# Tuning a nanobody against an Hpt domain-containing protein

The target is an Hpt domain-containing protein from Oxalobacteraceae: MNTMIYTHCKPALLLDTVGGDREVFLELAEIFVRESTECLAHLTSAAQAGNIVQMGYQSHSLKGTVGPLGANTLTAMLFAIEEECSRKECVCDKQRLARILTELQQVNREMQHYIAHL

The starting nanobody, numbered sequentially rather than by an antibody scheme: QVQLVESGGALVQPGGSLRLSCAASGFHLILFDVRWYRQAPGKEREWVAGMEGILGDKSYEDSVKGRFTISRDDARNTVYLQMNSLKPEDTAVYYCNVEGFNDYWGQGTQVTVSS

Co-folded model of the target and the binder:
Amino acid sequence: MNTMIYTHCKPALLLDTVGGDREVFLELAEIFVRESTECLAHLTSAAQAGNIVQMGYQSHSLKGTVGPLGANTLTAMLFAIEEECSRKECVCDKQRLARILTELQQVNREMQHYIAHL
Amino acid sequence: QVQLVESGGALVQPGGSLRLSCAASGFHLILFDVRWYRQAPGKEREWVAGMEGILGDKSYEDSVKGRFTISRDDARNTVYLQMNSLKPEDTAVYYCNVEGFNDYWGQGTQVTVSS
């Protein structure tokens, strides 16, 4: 039953971006999951080490990875970190990182639902 | 490919200690909740200890509190279960579980506490 409302991302946006090519869409979705978890793990490590330069780089990279999916809440969270790091005022504690992971998990859940109902 | 591999299970005498390891590949343990479960012969699998991913909060089943300690080495992508003051009741196969985007289990490692 395809009654789900997509609120954490817009998977149709990615499919439109690739001209409706389902095979390319599925390949990109797989890359999304891999790259986003890599970036978040590195962001988490950078935050633990107090490495503001890497925090800015990883937040920018993750924002670029999820932006094409229309993940607006997640990109806003990451933009805020990026802005704070550019001002050398970034404090990204464990609670903030956990909220980002929760949002990324919701994006992945919606993407998997979309894939399953193509 | 995601893998979880447990090791460190052995035969020990009551009162002894063991350290179990769960090495992960194909994903980052720093992000995800990790749990240890155990299953004794003829019984249901039961939760023993857990560690939240990013938050790092640890929790334990009542019968192991003060005796078992869960920990994580992010550089080695490995979680540990330090088991002290072992009792015959701790005899079981111990399993590592990670709840990420999917639910992952290792094959288990046997712990036997007997004289």
């Amino acid at each position: 039953m395809n009654t789900m409302i997509y609120t954490h991302c817009k998977p149709a946006l990615l499919l439109d971006t690739v001209g409706g090519d389902r095979e390319v869409f599925l390949e990109l979705a797989e890359i999304f999951v891999r790259e986003s978890t890599e970036c978040l793990a590195h962001l988490t490590s950078a935050a633990q080490a107090g490495n503001i330069v890497q925090m800015g780089y990883q937040s920018h990279s993750l924002k670029g990875t999820v932006g094409p999916l229309g993940a607006n809440t997640l990109t806003a969270m990451l933009f805020a970190i990026e802005e704070e790091c550019s001002r050398k005022e970034c404090v990204c504690d464990k609670q903030r990182l956990a909220r980002i992971l929760t949002e990324l998990q919701q994006v992945n859940r919606e993407m998997q639902h979309y894939i399953a109902h193509l | 490919q995601v893998q979880l591999v447990e090791s460190g299970g052995a035969l020990v005498q009551p009162g002894g200690s063991l350290r179990l390891s769960c090495a992960a590949s194909g994903f980052h343990l720093i992000l995800f909740d990790v749990r240890w479960y155990r299953q004794a012969p003829g019984k249901e699998r039961e939760w023993v200890a857990g560690m939240e991913g990013i938050l790092g909060d640890k929790s334990y089943e009542d019968s192991v509190k003060g005796r078992f300690t869960i920990s994580r080495d992010d550089a080695r992508n490995t979680v540990y279960l330090q088991m002290n003051s072992l009792k015959p009741e701790d005899t079981a196969v111990y399993y590592c579980n990670v709840e990420g985007f999917n639910d992952y289990w290792g094959q288990g490692t046997q712990v036997t506490v007997s004289s």

All structures and outcomes here are computed, not measured by experiment.

## 1. F101D

F101, in the binder's CDR3, rests against the target's V33, T37, L104, Q105 and N108. The predicted binding call for F101D is a loss, so the starting design remains the running best. The variant has no reliable pose. Aspartate is short and charged, and probably cannot stand in for a ring that covers valine and leucine.

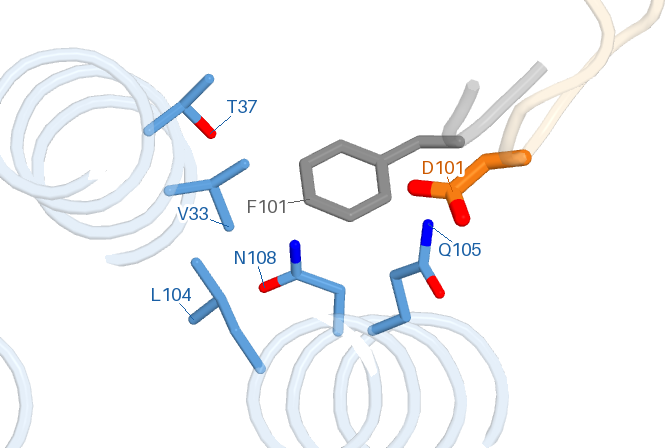
F101D near target V33, T37, L104, Q105 and N108, with the old side chain gray, the new one orange and target residues blue. Dashes in these pictures mark polar contacts in a single prediction; some don't hold up in repeat predictions, and the text doesn't count them.

## 2. L55Q

L55, in the binder's CDR2, lies against target K94, Q95 and A98. With L55Q, predicted binding deteriorates relative to the running best, and the model cannot place the binder with confidence. Lysine and glutamine have polar tips, but their carbon stems and the alanine offer a greasy surface that likely suits leucine better than an amide.

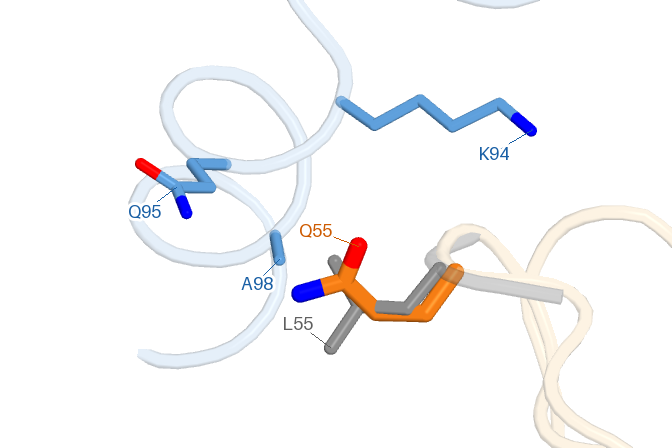
L55Q beside target K94, Q95 and A98.

## 3. L31V

The binder's L31, in CDR1, touches T37, L40 and A41 on a target helix. In the modelled complex, the L31V variant is predicted to bind more favorably, and it becomes the running best.

Valine keeps those partners while other binder residues gain new ones: F32 reaches target T37, I54 reaches target L40, and F101 reaches target L101. The smaller side chain seems to let all three loops settle closer.

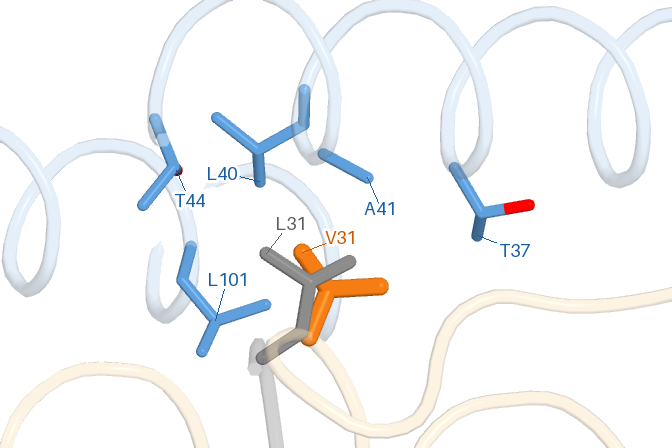
L31V among target T37, L40, A41, T44 and L101.

## 4. L55T

This replacement puts threonine where the binder's leucine meets target K94, Q95 and A98. With L55T, the binder is expected to bind much less tightly, and no dependable pose emerges. Threonine is shorter and carries a hydroxyl, so it probably supplies too little nonpolar surface here.

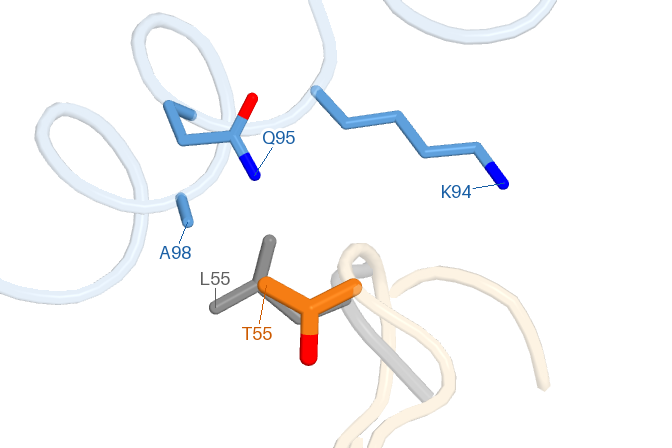
L55T with target K94, Q95 and A98.

## 5. V31A, F32G and F101W

In the binder, V31 touches target T37, L40 and A41, and F32 touches T37. F101 contacts target T37, L101, L104, Q105 and N108, and also has a backbone hydrogen bond with N108. Together, V31A, F32G and F101W leave the predicted hold far looser than that of the running best.

The pose is uncertain. Two replacements remove nonpolar surface and the third enlarges a ring, but their effects cannot be separated.

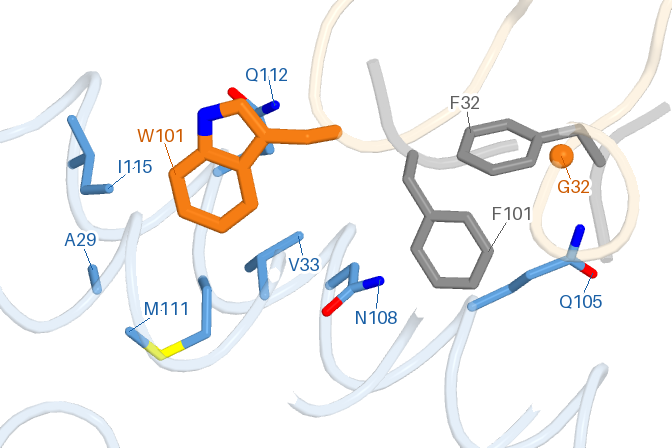
F101W and F32G, with target residues including V33, Q105, N108 and M111.

## 6. F101Y

Tyrosine adds just a hydroxyl to the binder's F101, the ring that spans target T37, L101, L104, Q105 and N108. The computed call for F101Y is a large loss.

Y101 touches only target V33, the backbone hydrogen bond is gone, and binder I54 loses target L40. The site may have neither room nor a partner for the hydroxyl, forcing the ring out of its seat.

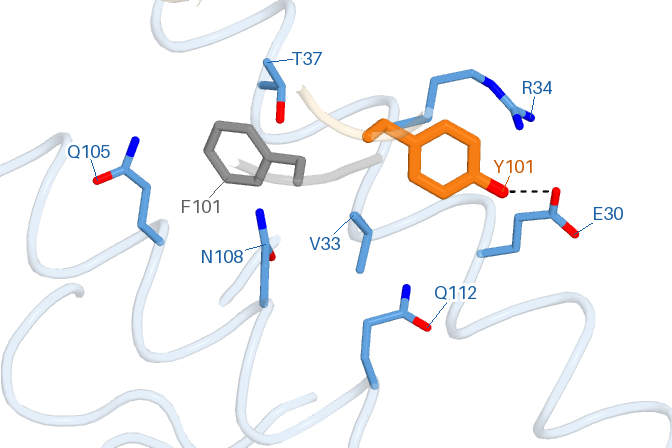
F101Y near target V33, T37, Q105 and N108.

## 7. I54Y

I54, in the binder's CDR2, sits among target L40, L97, A98 and L101. For I54Y, modelled binding deteriorates sharply, with no trustworthy pose. This hydrophobic patch between helices is a natural home for isoleucine, and a long ring with a polar tip is probably too much for it.

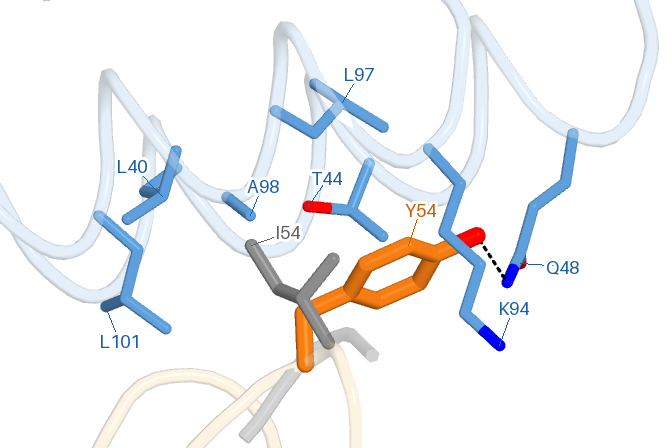
I54Y amid target L40, K94, L97, A98 and L101.

## 8. D33N, G100I and N102H

These binder positions lie at the fringe: D33 grazes target Q105, G100 grazes Q105 and N108, and N102 grazes V33. The variant with D33N, G100I and N102H is predicted to bind far less favorably than the running best.

Its placement is unresolved. Added bulk on either side of binder F101 could disturb CDR3, but no single replacement can be blamed.

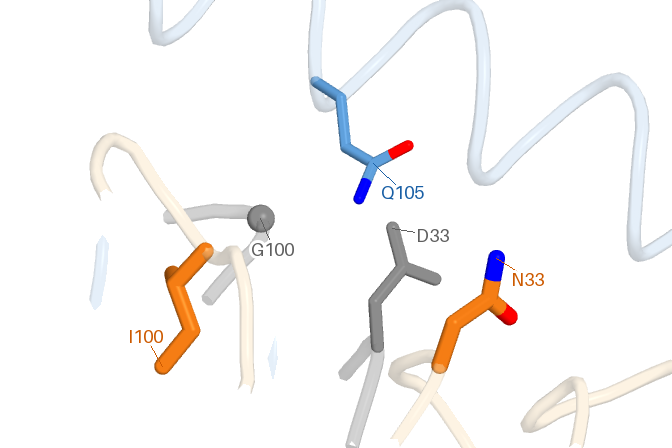
G100I and D33N beside target Q105.

## 9. V31I

Isoleucine adds one carbon to the binder's V31, which contacts target T37, L40 and A41. With V31I, the binder is expected to bind less tightly.

I31 keeps those contacts and reaches target L101, but binder I54 loses target L40 and binder F101 loses target L101. The extra carbon apparently crowds its neighbors. Since isoleucine and valine both branch next to the backbone, size looks like the deciding factor.

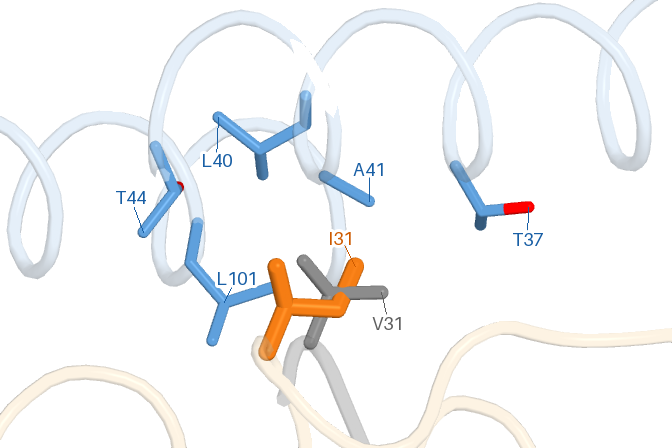
V31I among target T37, L40, A41, T44 and L101.

## 10. I30N

The binder's I30, in CDR1, lies against target A41 and T44. I30N leaves the modelled grip much looser.

N30 still touches target A41, and hydrogen-bonds to its backbone and to target S45. Binder V31 gains target L101 but loses T37, while binder I54 and F101 lose target L40 and L101, respectively. The hydrogen bonds, which must compete with water, seem a poor trade for the disturbed packing.

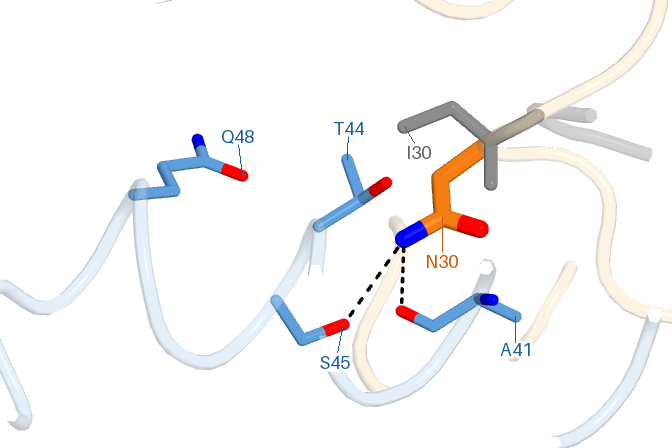
I30N near target A41, T44, S45 and Q48.

## 11. D103S

D103, in the binder's CDR3, makes no lasting contact with the target. The predicted call for D103S is a gain, and it joins V31 in the running best.

Serine does not engage the target either, so contacts do not explain the result. Removing a negative charge might change the loop's shape or its electrostatics.

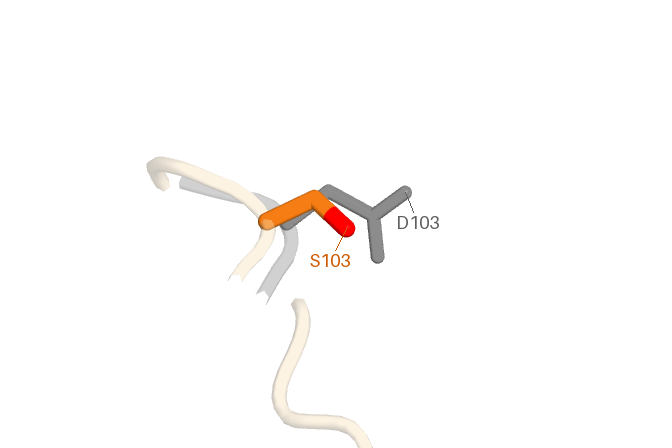
D103S, with no target residue close enough to be drawn.

## 12. I30M

In the running best, binder I30 leans on target A41. With I30M, predicted binding deteriorates badly and the pose becomes unreliable. Methionine is nonpolar but long and flexible. Taken with I30N, this suggests that the position needs isoleucine's compact, branched shape as well as its greasiness.

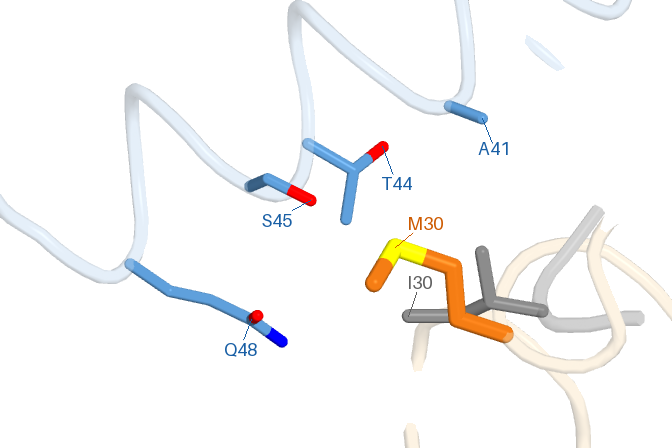
I30M near target A41, T44, S45 and Q48.

## 13. V31L

This replacement restores the original leucine where binder V31 meets target T37, L40 and A41, now with S103 present. In complex with the target, the V31L variant is predicted to bind far less favorably than the running best.

Leucine touches the same residues, binder H28 gains a hydrogen bond to target E38, and binder I54 picks up target K94. However, the contacts that arrived with valine vanish: binder F32, I54 and F101 lose target T37, L40 and L101, respectively. Again, a larger residue appears to hold its neighbors away.

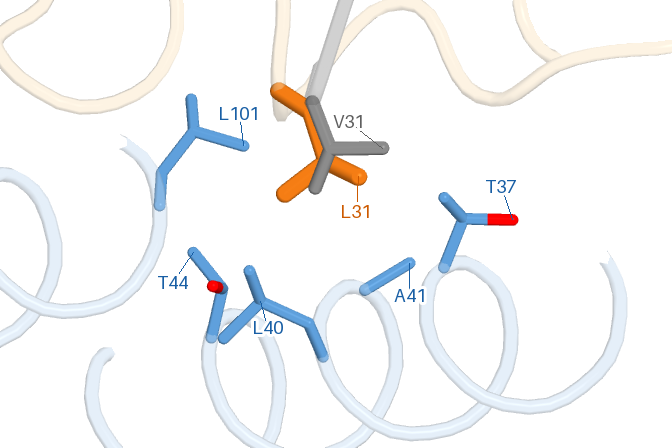
V31L among target T37, L40, A41, T44 and L101.

## 14. I30F, F32L and L55H

Binder I30 touches target A41, binder F32 touches target T37, and binder L55 touches target K94, Q95 and A98. With I30F, F32L and L55H, the binder is expected to bind much less tightly.

No convincing pose is found. Positions 30 and 55 have each resisted other replacements, which makes them suspects, but this variant isolates neither and says little about F32L.

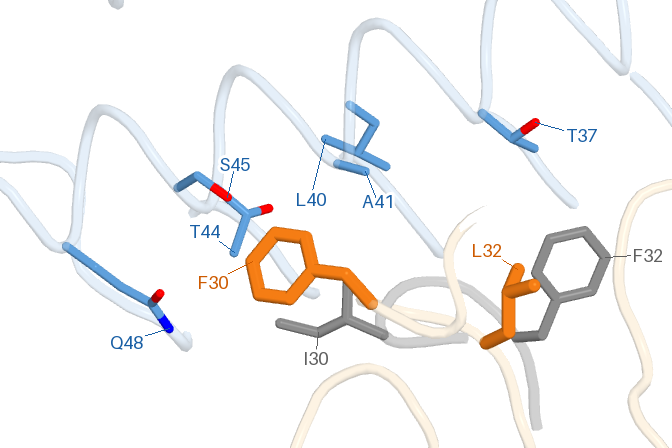
I30F and F32L near target T37, L40, A41 and T44, with the variant laid onto the earlier design's pose.

## 15. V31L, G53P and G100L

Binder V31 contacts target T37, L40 and A41, while binder G53 only brushes target L101, and G100 brushes Q105 and N108. Combined, V31L, G53P and G100L leave the predicted hold far looser.

L31 keeps valine's partners, P53 rests on target L101, and L100 meets target L101 and Q105, with a backbone hydrogen bond to the latter. The gains and losses seen with V31L at binder H28, F32 and I54 recur, and binder I30 loses target A41. V31L alone is enough for a large predicted loss, so the other replacements cannot be judged here.

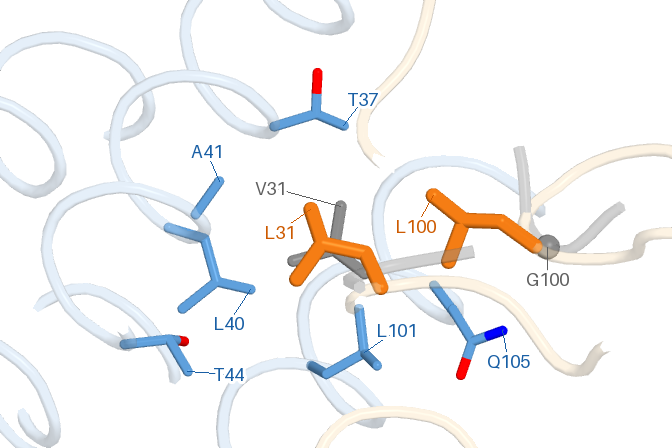
V31L and G100L with target T37, L40, A41, L101 and Q105.

## 16. L55P

Proline replaces the binder leucine that covers target K94, Q95 and A98. The computed call for L55P is a large loss, without a credible pose. Proline is nonpolar, but it lacks leucine's reach and constrains the backbone, either of which could spoil the fit of CDR2.

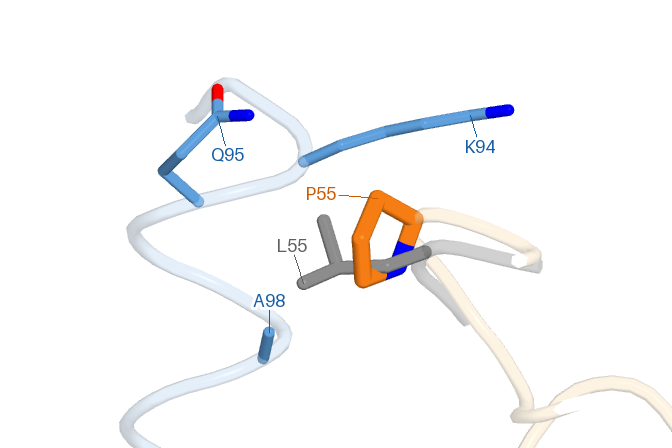
L55P by target K94, Q95 and A98, with the variant laid onto the earlier design's pose.

## 17. H28Y, V34A and G53P

The binder's H28, in CDR1, touches target E38 and A41. Binder V34 has no persistent target contact, and G53 skims target L101. With H28Y, V34A and G53P, predicted binding improves, and all three enter the running best.

Y28 keeps histidine's partners and adds target H42, P53 settles against target L101, and A34 stays out of contact. Binder I54 shifts, gaining target K94 and losing L40 and A98. The larger ring may cover more of the helix, and proline may stiffen CDR2, but the credit belongs to the set.

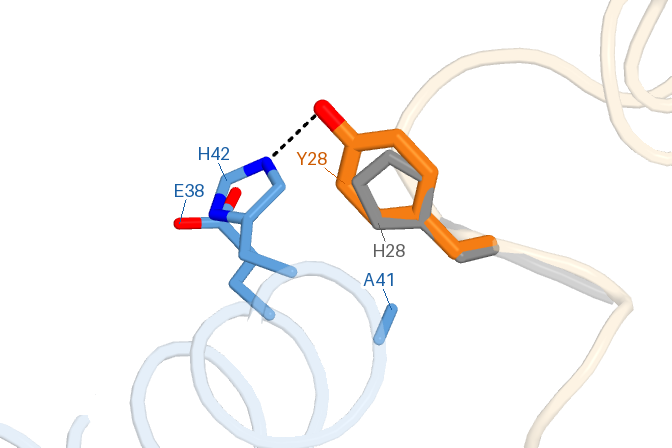
H28Y against target E38, A41 and H42.

## 18. L55Y

Binder L55 still lies against target K94, Q95 and A98, now with P53 nearby in its loop. The L55Y variant is predicted to bind far less favorably than the running best.

Tyrosine touches the same residues, and the only contact lost is that of binder F32 with target T37. The bulkier ring may tilt the binder, though the contacts hardly account for so large a drop.

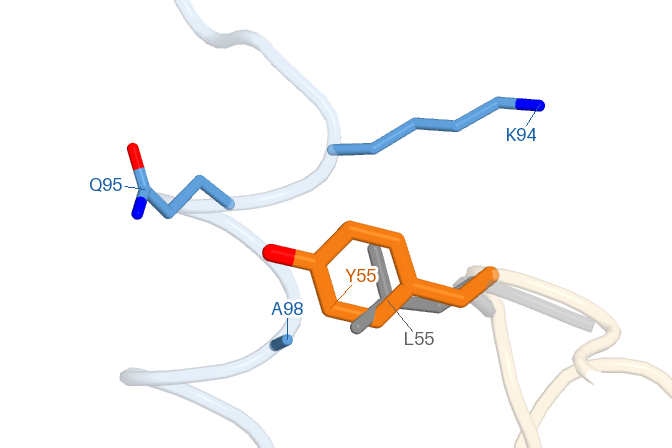
L55Y against target K94, Q95 and A98.

## 19. Y28K

The binder's Y28 spreads over target E38, A41 and H42. With Y28K, the binder is expected to bind much less tightly.

Lysine retains only target A41 and forms no salt bridge with target E38, despite their opposite charges. A flat ring seems to suit this surface better than a flexible, charged chain.

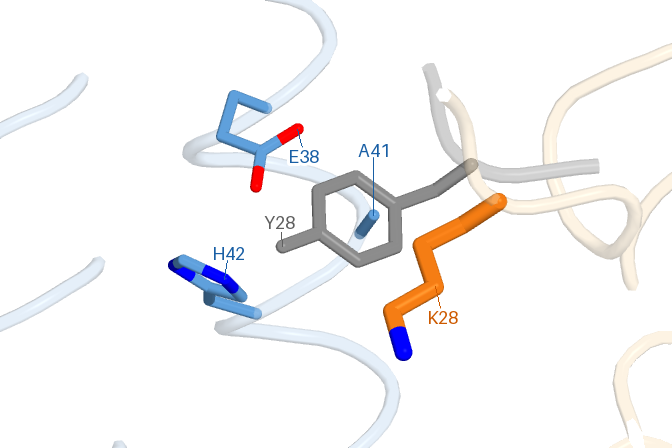
Y28K near target E38, A41 and H42.

## What this target wants from a binder

The best design overall is variant 17, which carries L31V, D103S, H28Y, V34A and G53P. Its modelled interface is confident, and it is predicted to bind far better than the starting design.

Its sequence is: QVQLVESGGALVQPGGSLRLSCAASGFYLIVFDARWYRQAPGKEREWVAGMEPILGDKSYEDSVKGRFTISRDDARNTVYLQMNSLKPEDTAVYYCNVEGFNSYWGQGTQVTVSS

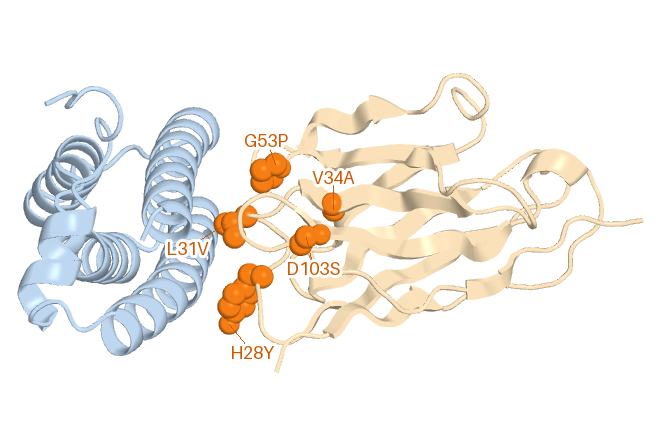
The final complex, with the target pale blue, the binder pale orange and side chains that differ from the start as orange spheres.

The predictions favor closely fitted, mostly nonpolar side chains on the target's helices. In CDR1, that means a ring at 28 over target E38, A41 and H42, isoleucine at 30 against target A41 and T44, and a small valine at 31 on target T37, L40 and A41. That valine appears to leave room for binder F32 to reach target T37.

In CDR2, they favor isoleucine at 54 against target K94, L97 and L101, and leucine at 55 across target K94, Q95 and A98. Binder P53 adds contact with target L101, though it, Y28 and A34 are supported only as a group. In CDR3, they favor phenylalanine at 101, spanning target V33, T37, L101, L104, Q105 and N108, and serine over aspartate at 103, for reasons the contacts do not reveal.

The predictions argue against charge at binder positions 28 and 101, polar replacements at 30 and 55, tyrosine at 54, 55 or 101, and anything larger than valine at 31. Being nonpolar is not sufficient either, as methionine at 30 and proline at 55 show. A new hydrogen bond or contact is unlikely to pay if it unseats the neighboring side chains.